A tyrosine at the end of a helix marks the site studied here, on a helix-turn-helix domain-containing protein from Bacillus. A series of variants of a 71-residue minibinder was ranked against this target. All structures and outcomes were computed, and none was measured experimentally.

Target sequence: MSYQEHVKTIQETLIYIEQYLKDDLPLQTLAKHAGYSRFHFHRMFKKVMKKSVVDYIRARRMTQAAKDLIHTDQRAIDIALQYRFGSQESFPRAFKKIYDMSPVRYRRLLKNVIDK

Starting binder: MNEFDPRYVAFVRRLLREMRGLSRSEQIALVKRYARTRPNREEVAFAYIVALAALFDGEPFDGERVLSLRR

The predicted pose of the binder on its target:
Amino acid sequence: MSYQEHVKTIQETLIYIEQYLKDDLPLQTLAKHAGYSRFHFHRMFKKVMKKSVVDYIRARRMTQAAKDLIHTDQRAIDIALQYRFGSQESFPRAFKKIYDMSPVRYRRLLKNVIDK
Amino acid sequence: MNEFDPRYVAFVRRLLREMRGLSRSEQIALVKRYARTRPNREEVAFAYIVALAALFDGEPFDGERVLSLRR
């Protein structure tokens, strides 16, 4: 199978991941969807995307959670649970590493941008 | 708003370039300037969210790679 065919398969997997971001997305499910063994899927995903699929999904979930913070009035902890962040402290900590502020402060700041 | 839209992806890339070397406060000021001049303020805020996530994670989310598979 050519590298270009692998790239296409991985890109289709990205679309699947976006569609089911709030669902459990174990490596086995993603590999089966792509038609690969778990080993070949993990290796090829990392080669194409320059990061593991686990890290990719976590980053996508964080980005969508950040959008939901400014798009809704849901509590940050409820959004974190919806996107499957496991512990209470993992989401605010990971969020702060990226955005340099708490989810609550971020919501306030960015809603001001949208509203005015 | 479709984050795979080529026009949106181009805007995210422009933000990434302009944000280089800026503090977070400078980045927010830049985003506010775009929000005053563009009709879709939510799109500007979302582009900033995506740009900052891409900046933190290294290799940006490559909308061009993903867009090549969209029909």

That tyrosine, target Tyr99, initially lay against Ile49 and Leu52 in the binder's third helix. Each round edited the parent sequence, meaning the best binder so far, and was judged against it.

## Round 1

Asp57Arg, in helix 3, was predicted to improve binding and was carried forward. The aspartate's salt bridge to target Lys51 gave way to a pairing of like charges, normally unfavorable. However, binder Glu59 now bridged to that lysine and binder Glu3 hydrogen-bonded to target Gln64, which may have compensated.

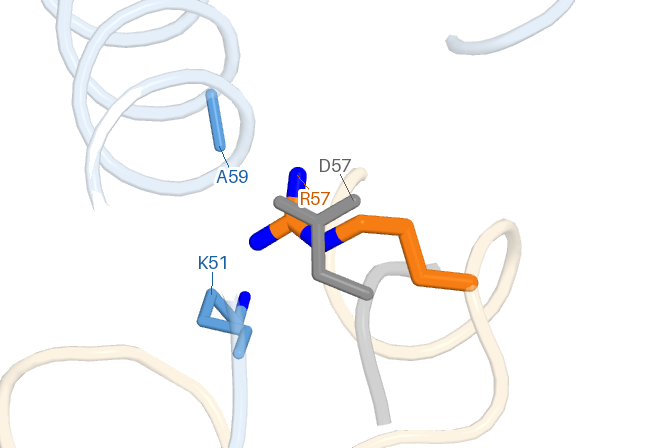
Asp57Arg beside target Lys51 and Ala59, with the old side chain gray, the new one orange and target residues blue. In every panel, a dashed line is a polar contact in that particular model; the description keeps to bonds found in a majority of the models.

## Round 2

With Asp62Gly, in helix 4, predicted affinity decreased sharply. The aspartate had formed salt bridges with target Lys51 and Arg60 and rested against Tyr56, whereas glycine only grazed Tyr56. Removing the side chain probably cost both contact and helix stability.

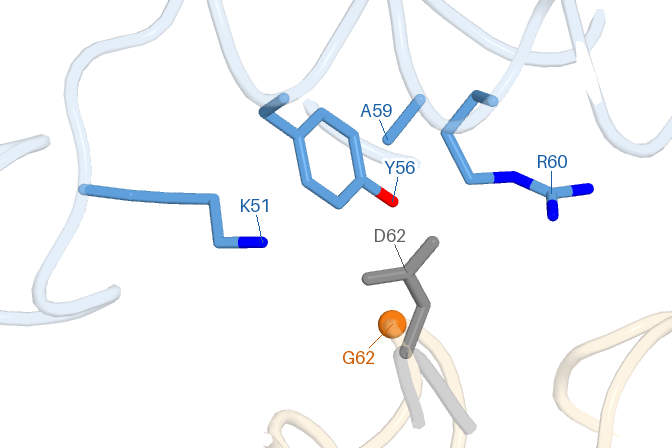
Asp62Gly with target Lys51, Tyr56, Ala59 and Arg60.

## Round 3

Arg41Phe + Arg57Tyr + Arg65Ile, across helices 3 and 4, was expected to hurt binding. The tyrosine reached target Ala59 and Ile98, but position 41 lost target Lys116 and position 65 lost target Lys50. No single edit could be blamed.

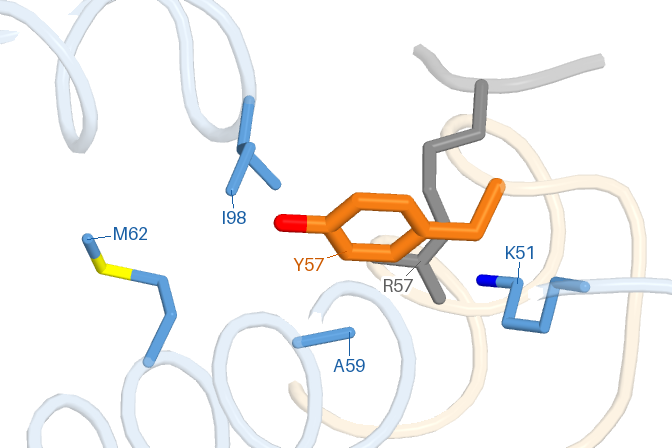
Arg57Tyr with target Lys51, Ala59, Met62 and Ile98.

## Round 4

Asp62Phe was predicted to be tolerated, without a gain, so the parent sequence stayed. The ring gave up both salt bridges but lay against target Leu14, Glu18, Tyr56 and Arg60. Broader packing apparently made up for the charge pairs, as glycine could not.

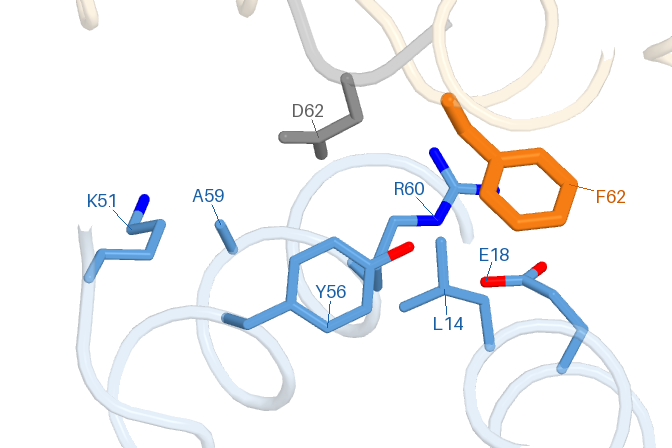
Asp62Phe among target Leu14, Glu18, Tyr56 and Arg60.

## Round 5

The Leu69Arg variant was predicted to bind more weakly. This helix 4 leucine had nestled among target Val7, Gln11 and Val48, while arginine met target Tyr3 instead. A charged side chain likely suited the two valines poorly.

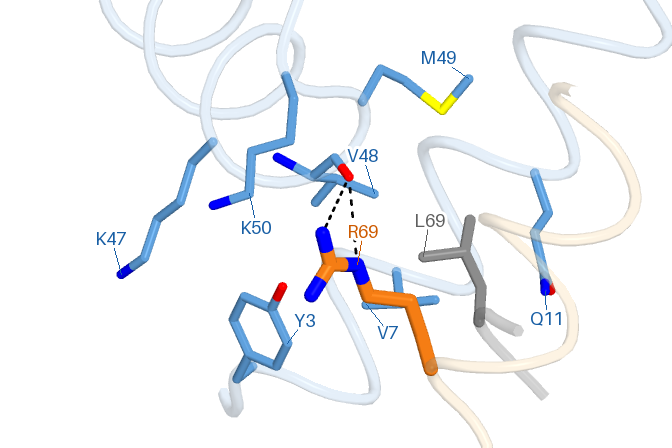
Leu69Arg near target Tyr3, Val7, Gln11 and Val48.

## Round 6

Phe46Thr + Ile49Met + Asp62Leu left predicted affinity about unchanged and was not kept. In helix 3, threonine only brushed target Lys67, and methionine exchanged target Lys67 and Ile70 for Thr63. Leucine covered target Lys51, Tyr56 and Arg60, again consistent with packing replacing charge at position 62.

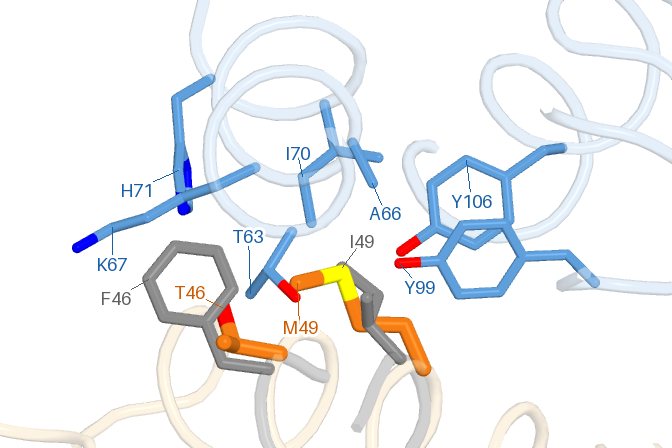
Ile49Met and Phe46Thr with target Thr63, Lys67, Ile70 and Tyr99.

## Round 7

Predicted affinity increased with Val50Asp, which joined the parent sequence. The helix 3 valine had scarcely reached target Thr63 and Lys67, whereas aspartate formed a salt bridge with the lysine. Giving a nearly idle position a complementary charge plausibly explained the gain.

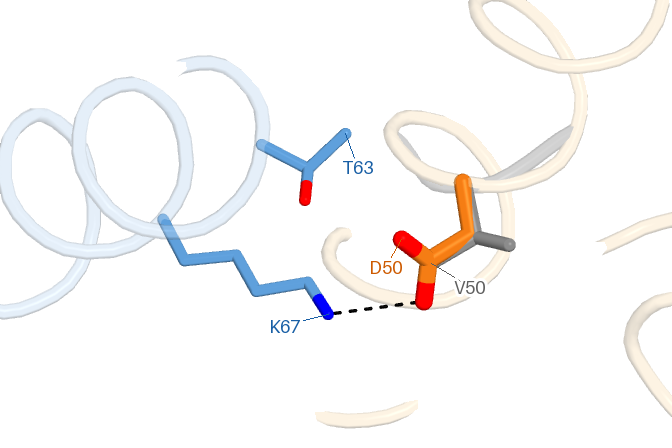
Val50Asp beside target Thr63 and Lys67.

## Round 8

Leu69Asn was predicted to impair binding severely. Asparagine held no stable contact where leucine had engaged target Val7, Gln11 and Val48. The two side chains are similar in size, suggesting that nonpolar character mattered here.

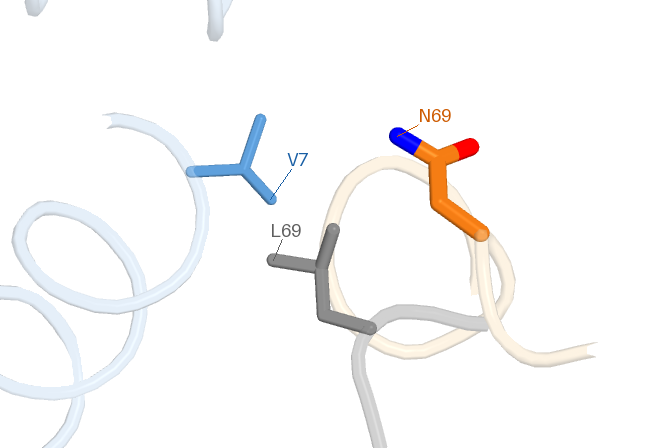
Leu69Asn near target Val7, with the old binder superimposed on the new pose.

## Round 9

Leu69Thr was expected to hurt binding greatly. Threonine hydrogen-bonded to target Gln11 but lost leucine's packing, including that against target Val7 and Val48. A polar bond seemed a poor substitute for covering this hydrophobic patch.

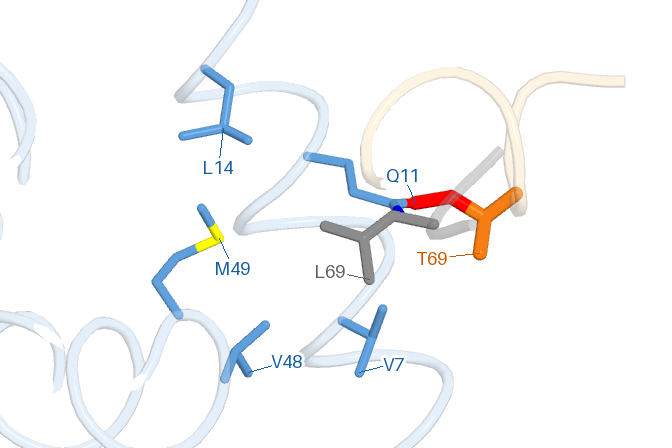
Leu69Thr with target Val7, Gln11 and Val48.

## Round 10

Arg41Glu, in helix 3, was predicted to be highly damaging. Arginine had leaned on target Ile114, and the variant could not be placed reliably on the target. Charge reversal near target Asp115 may have contributed, but no contacts were available to confirm this.

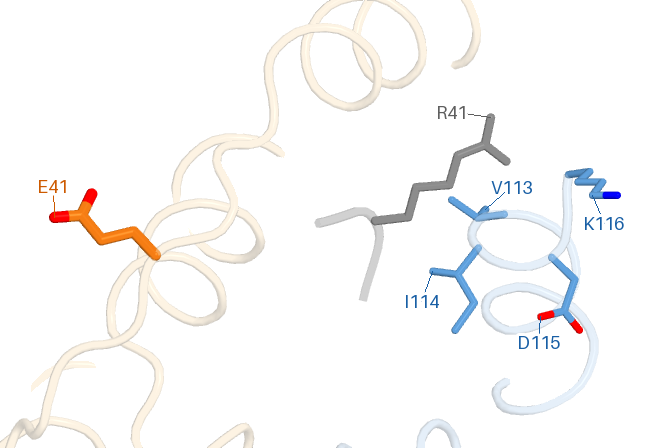
Arg41Glu overlaid on the earlier pose, near target Ile114, Asp115 and Lys116.

## Round 11

With Val31Leu, in helix 2, predicted affinity decreased steeply. Valine had made only glancing contact with target Val113, and the variant yielded no dependable pose. The contacts did not explain so large an effect from a conservative edit.

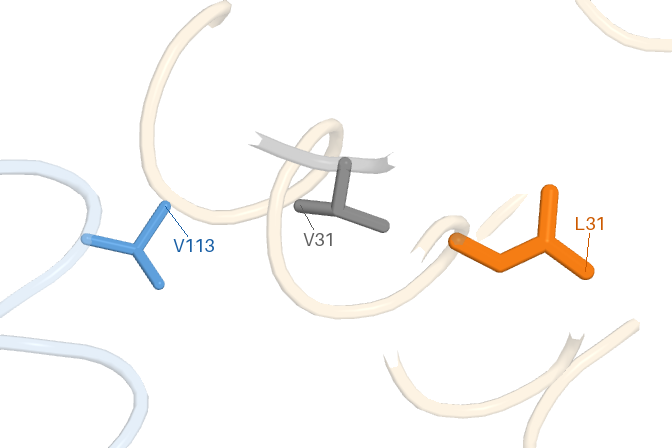
Val31Leu overlaid on the earlier pose, beside target Val113.

## Round 12

Glu3Gln + Ile49Thr was predicted to be advantageous, and both edits were retained. In the N-terminal loop, glutamine traded a salt bridge with target Lys67 for hydrogen bonds to target Glu18 and Tyr56 and contact with Arg60. Threonine packed less widely than isoleucine, but kept the backbone hydrogen bond to target Tyr99 and added a bond to Tyr106. Either set of polar contacts could have supplied the benefit.

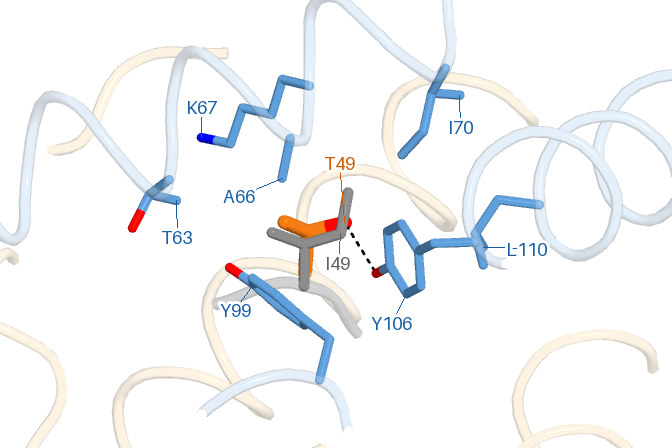
Ile49Thr among target Thr63, Ala66, Lys67, Tyr99 and Tyr106.

## Round 13

The Tyr8Val + Glu42Asp variant was predicted to bind far more weakly. Binder Tyr8, in helix 1, had skimmed target Lys67, and binder Glu42, in helix 3, had rested on target His71. Both side chains became smaller, but without a trustworthy pose the cause remained unclear.

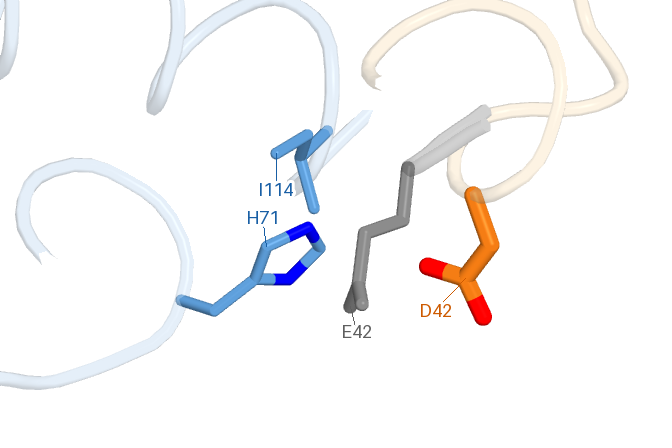
Glu42Asp with target His71 and Ile114.

## Round 14

Arg41Ser + Asp50Gln was predicted to impair binding heavily. Arginine had contacted target Ile114 and Lys116, and aspartate by now bridged both target Arg60 and Lys67. The variant had no reliable placement, and the loss of either interaction might have been responsible.

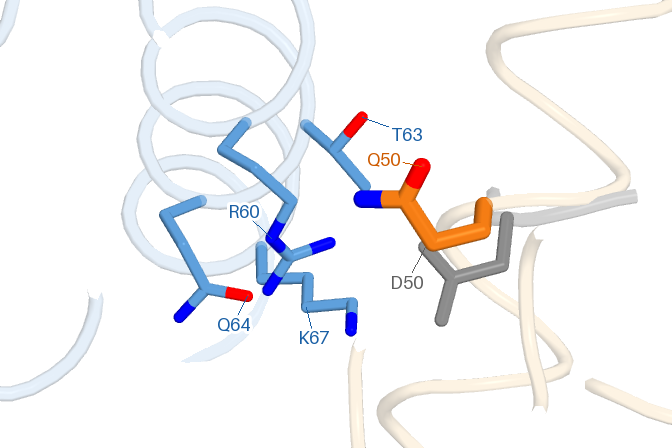
Asp50Gln overlaid on the earlier pose, near target Arg60 and Lys67.

## Round 15

The Arg24Thr + Glu42Met + Leu52Lys variant was predicted to bind more tightly and became the parent sequence. Threonine, in helix 2, replaced arginine's salt bridge to target Asp100 with a hydrogen bond. Lysine took over that bridge while staying against target Tyr99, a dual role suited to its long chain and charged tip. Methionine kept target His71 and added Ile114. The individual contributions were not separated.

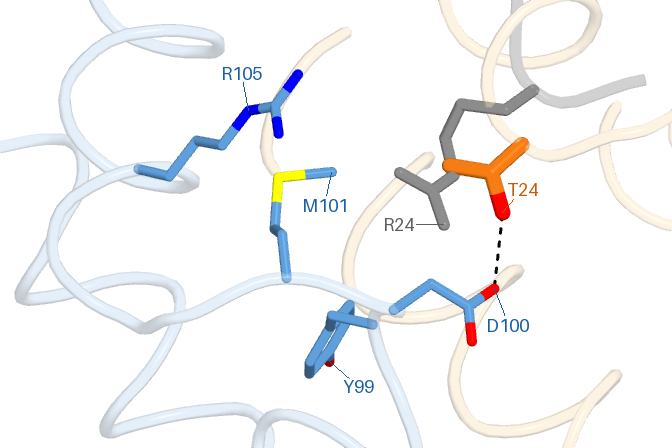
Arg24Thr with target Tyr99, Asp100, Met101 and Arg105.

## Round 16

Predicted affinity decreased with Thr49Ile + Lys52Leu + Leu69Arg. The two reversions removed the hydrogen bond to target Tyr106 and the salt bridge to target Asp100, and arginine found no lasting partner. Since Leu69Arg alone had been unfavorable, the cost of the reversions remained uncertain.

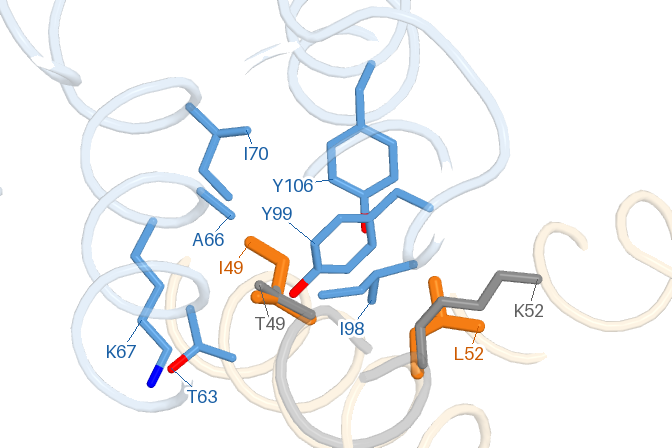
Thr49Ile and Lys52Leu with target Ile70, Tyr99 and Tyr106.

## Round 17

Phe46Glu + Arg57Asp + Arg65Glu was predicted to be damaging. Binder Glu46 hydrogen-bonded to target His71 and binder Asp57 regained its bridge to target Lys51, but position 65 let go of target Met49 and Lys50. That loss, or the added negative charge overall, may have outweighed the new bonds.

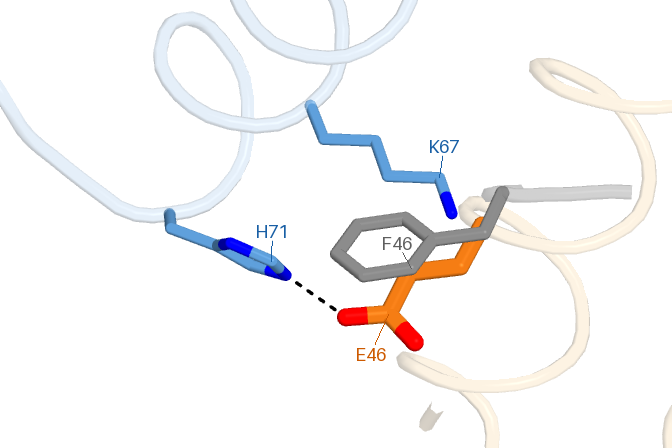
Phe46Glu beside target Lys67 and His71.

## Round 18

Asp50Asn + Ala53Val + Arg65Lys was expected to hurt binding. Asparagine hydrogen-bonded to target Arg60 but forfeited both salt bridges. Valine, in helix 3, reached target Tyr99, while lysine held target Met49 but brought its charge near target Lys51. Poorer charge matching was a plausible cause, though no edit was isolated.

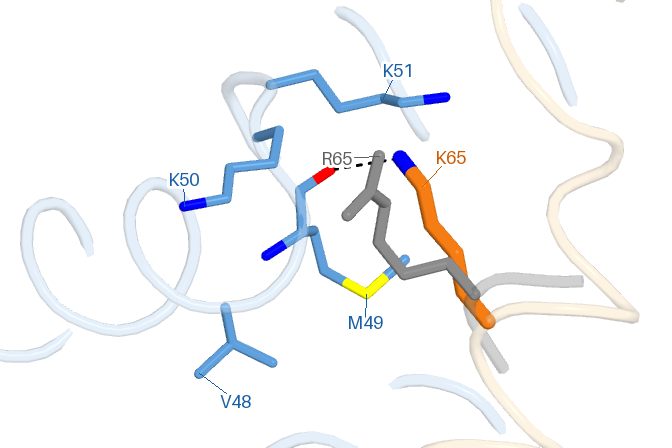
Arg65Lys with target Val48, Met49, Lys50 and Lys51.

## The final design and the target's preferences

The best design came from round 15 and was predicted to bind far more tightly than the start. It carried Glu3Gln + Arg24Thr + Glu42Met + Ile49Thr + Val50Asp + Leu52Lys + Asp57Arg.

Final binder: MNQFDPRYVAFVRRLLREMRGLSTSEQIALVKRYARTRPNRMEVAFAYTDAKAALFRGEPFDGERVLSLRR

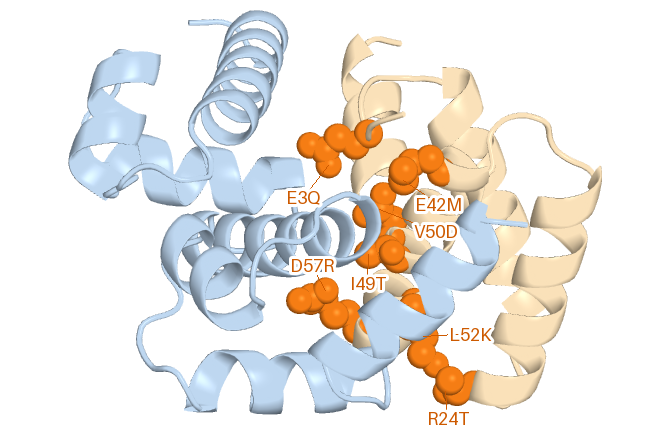
The final complex, with the target pale blue, the binder pale orange and side chains that differ from the start as orange spheres.

Binder helix 3 carried most of the confidently modelled interface. There the predictions favored an acid at position 50, facing target Arg60 and Lys67, and arginine over aspartate at 57. Within combined edits, they favored a small hydroxyl side chain at 49 by target Tyr99 and Tyr106, lysine at 52 and threonine at 24 around target Asp100, methionine at 42 by target His71, and glutamine at 3 by target Tyr56.

In helix 4, the predictions favored hydrophobic leucine at 69, against target Val7 and Val48, and either an acid or a sizeable nonpolar side chain at 62. They argued against polar or charged residues at 69, glycine at 62, glutamate at 41 and leucine at 31. Arginines 41 and 65 of the binder appeared worth keeping, since every variant replacing either was predicted to bind more weakly, although position 65 was never edited alone.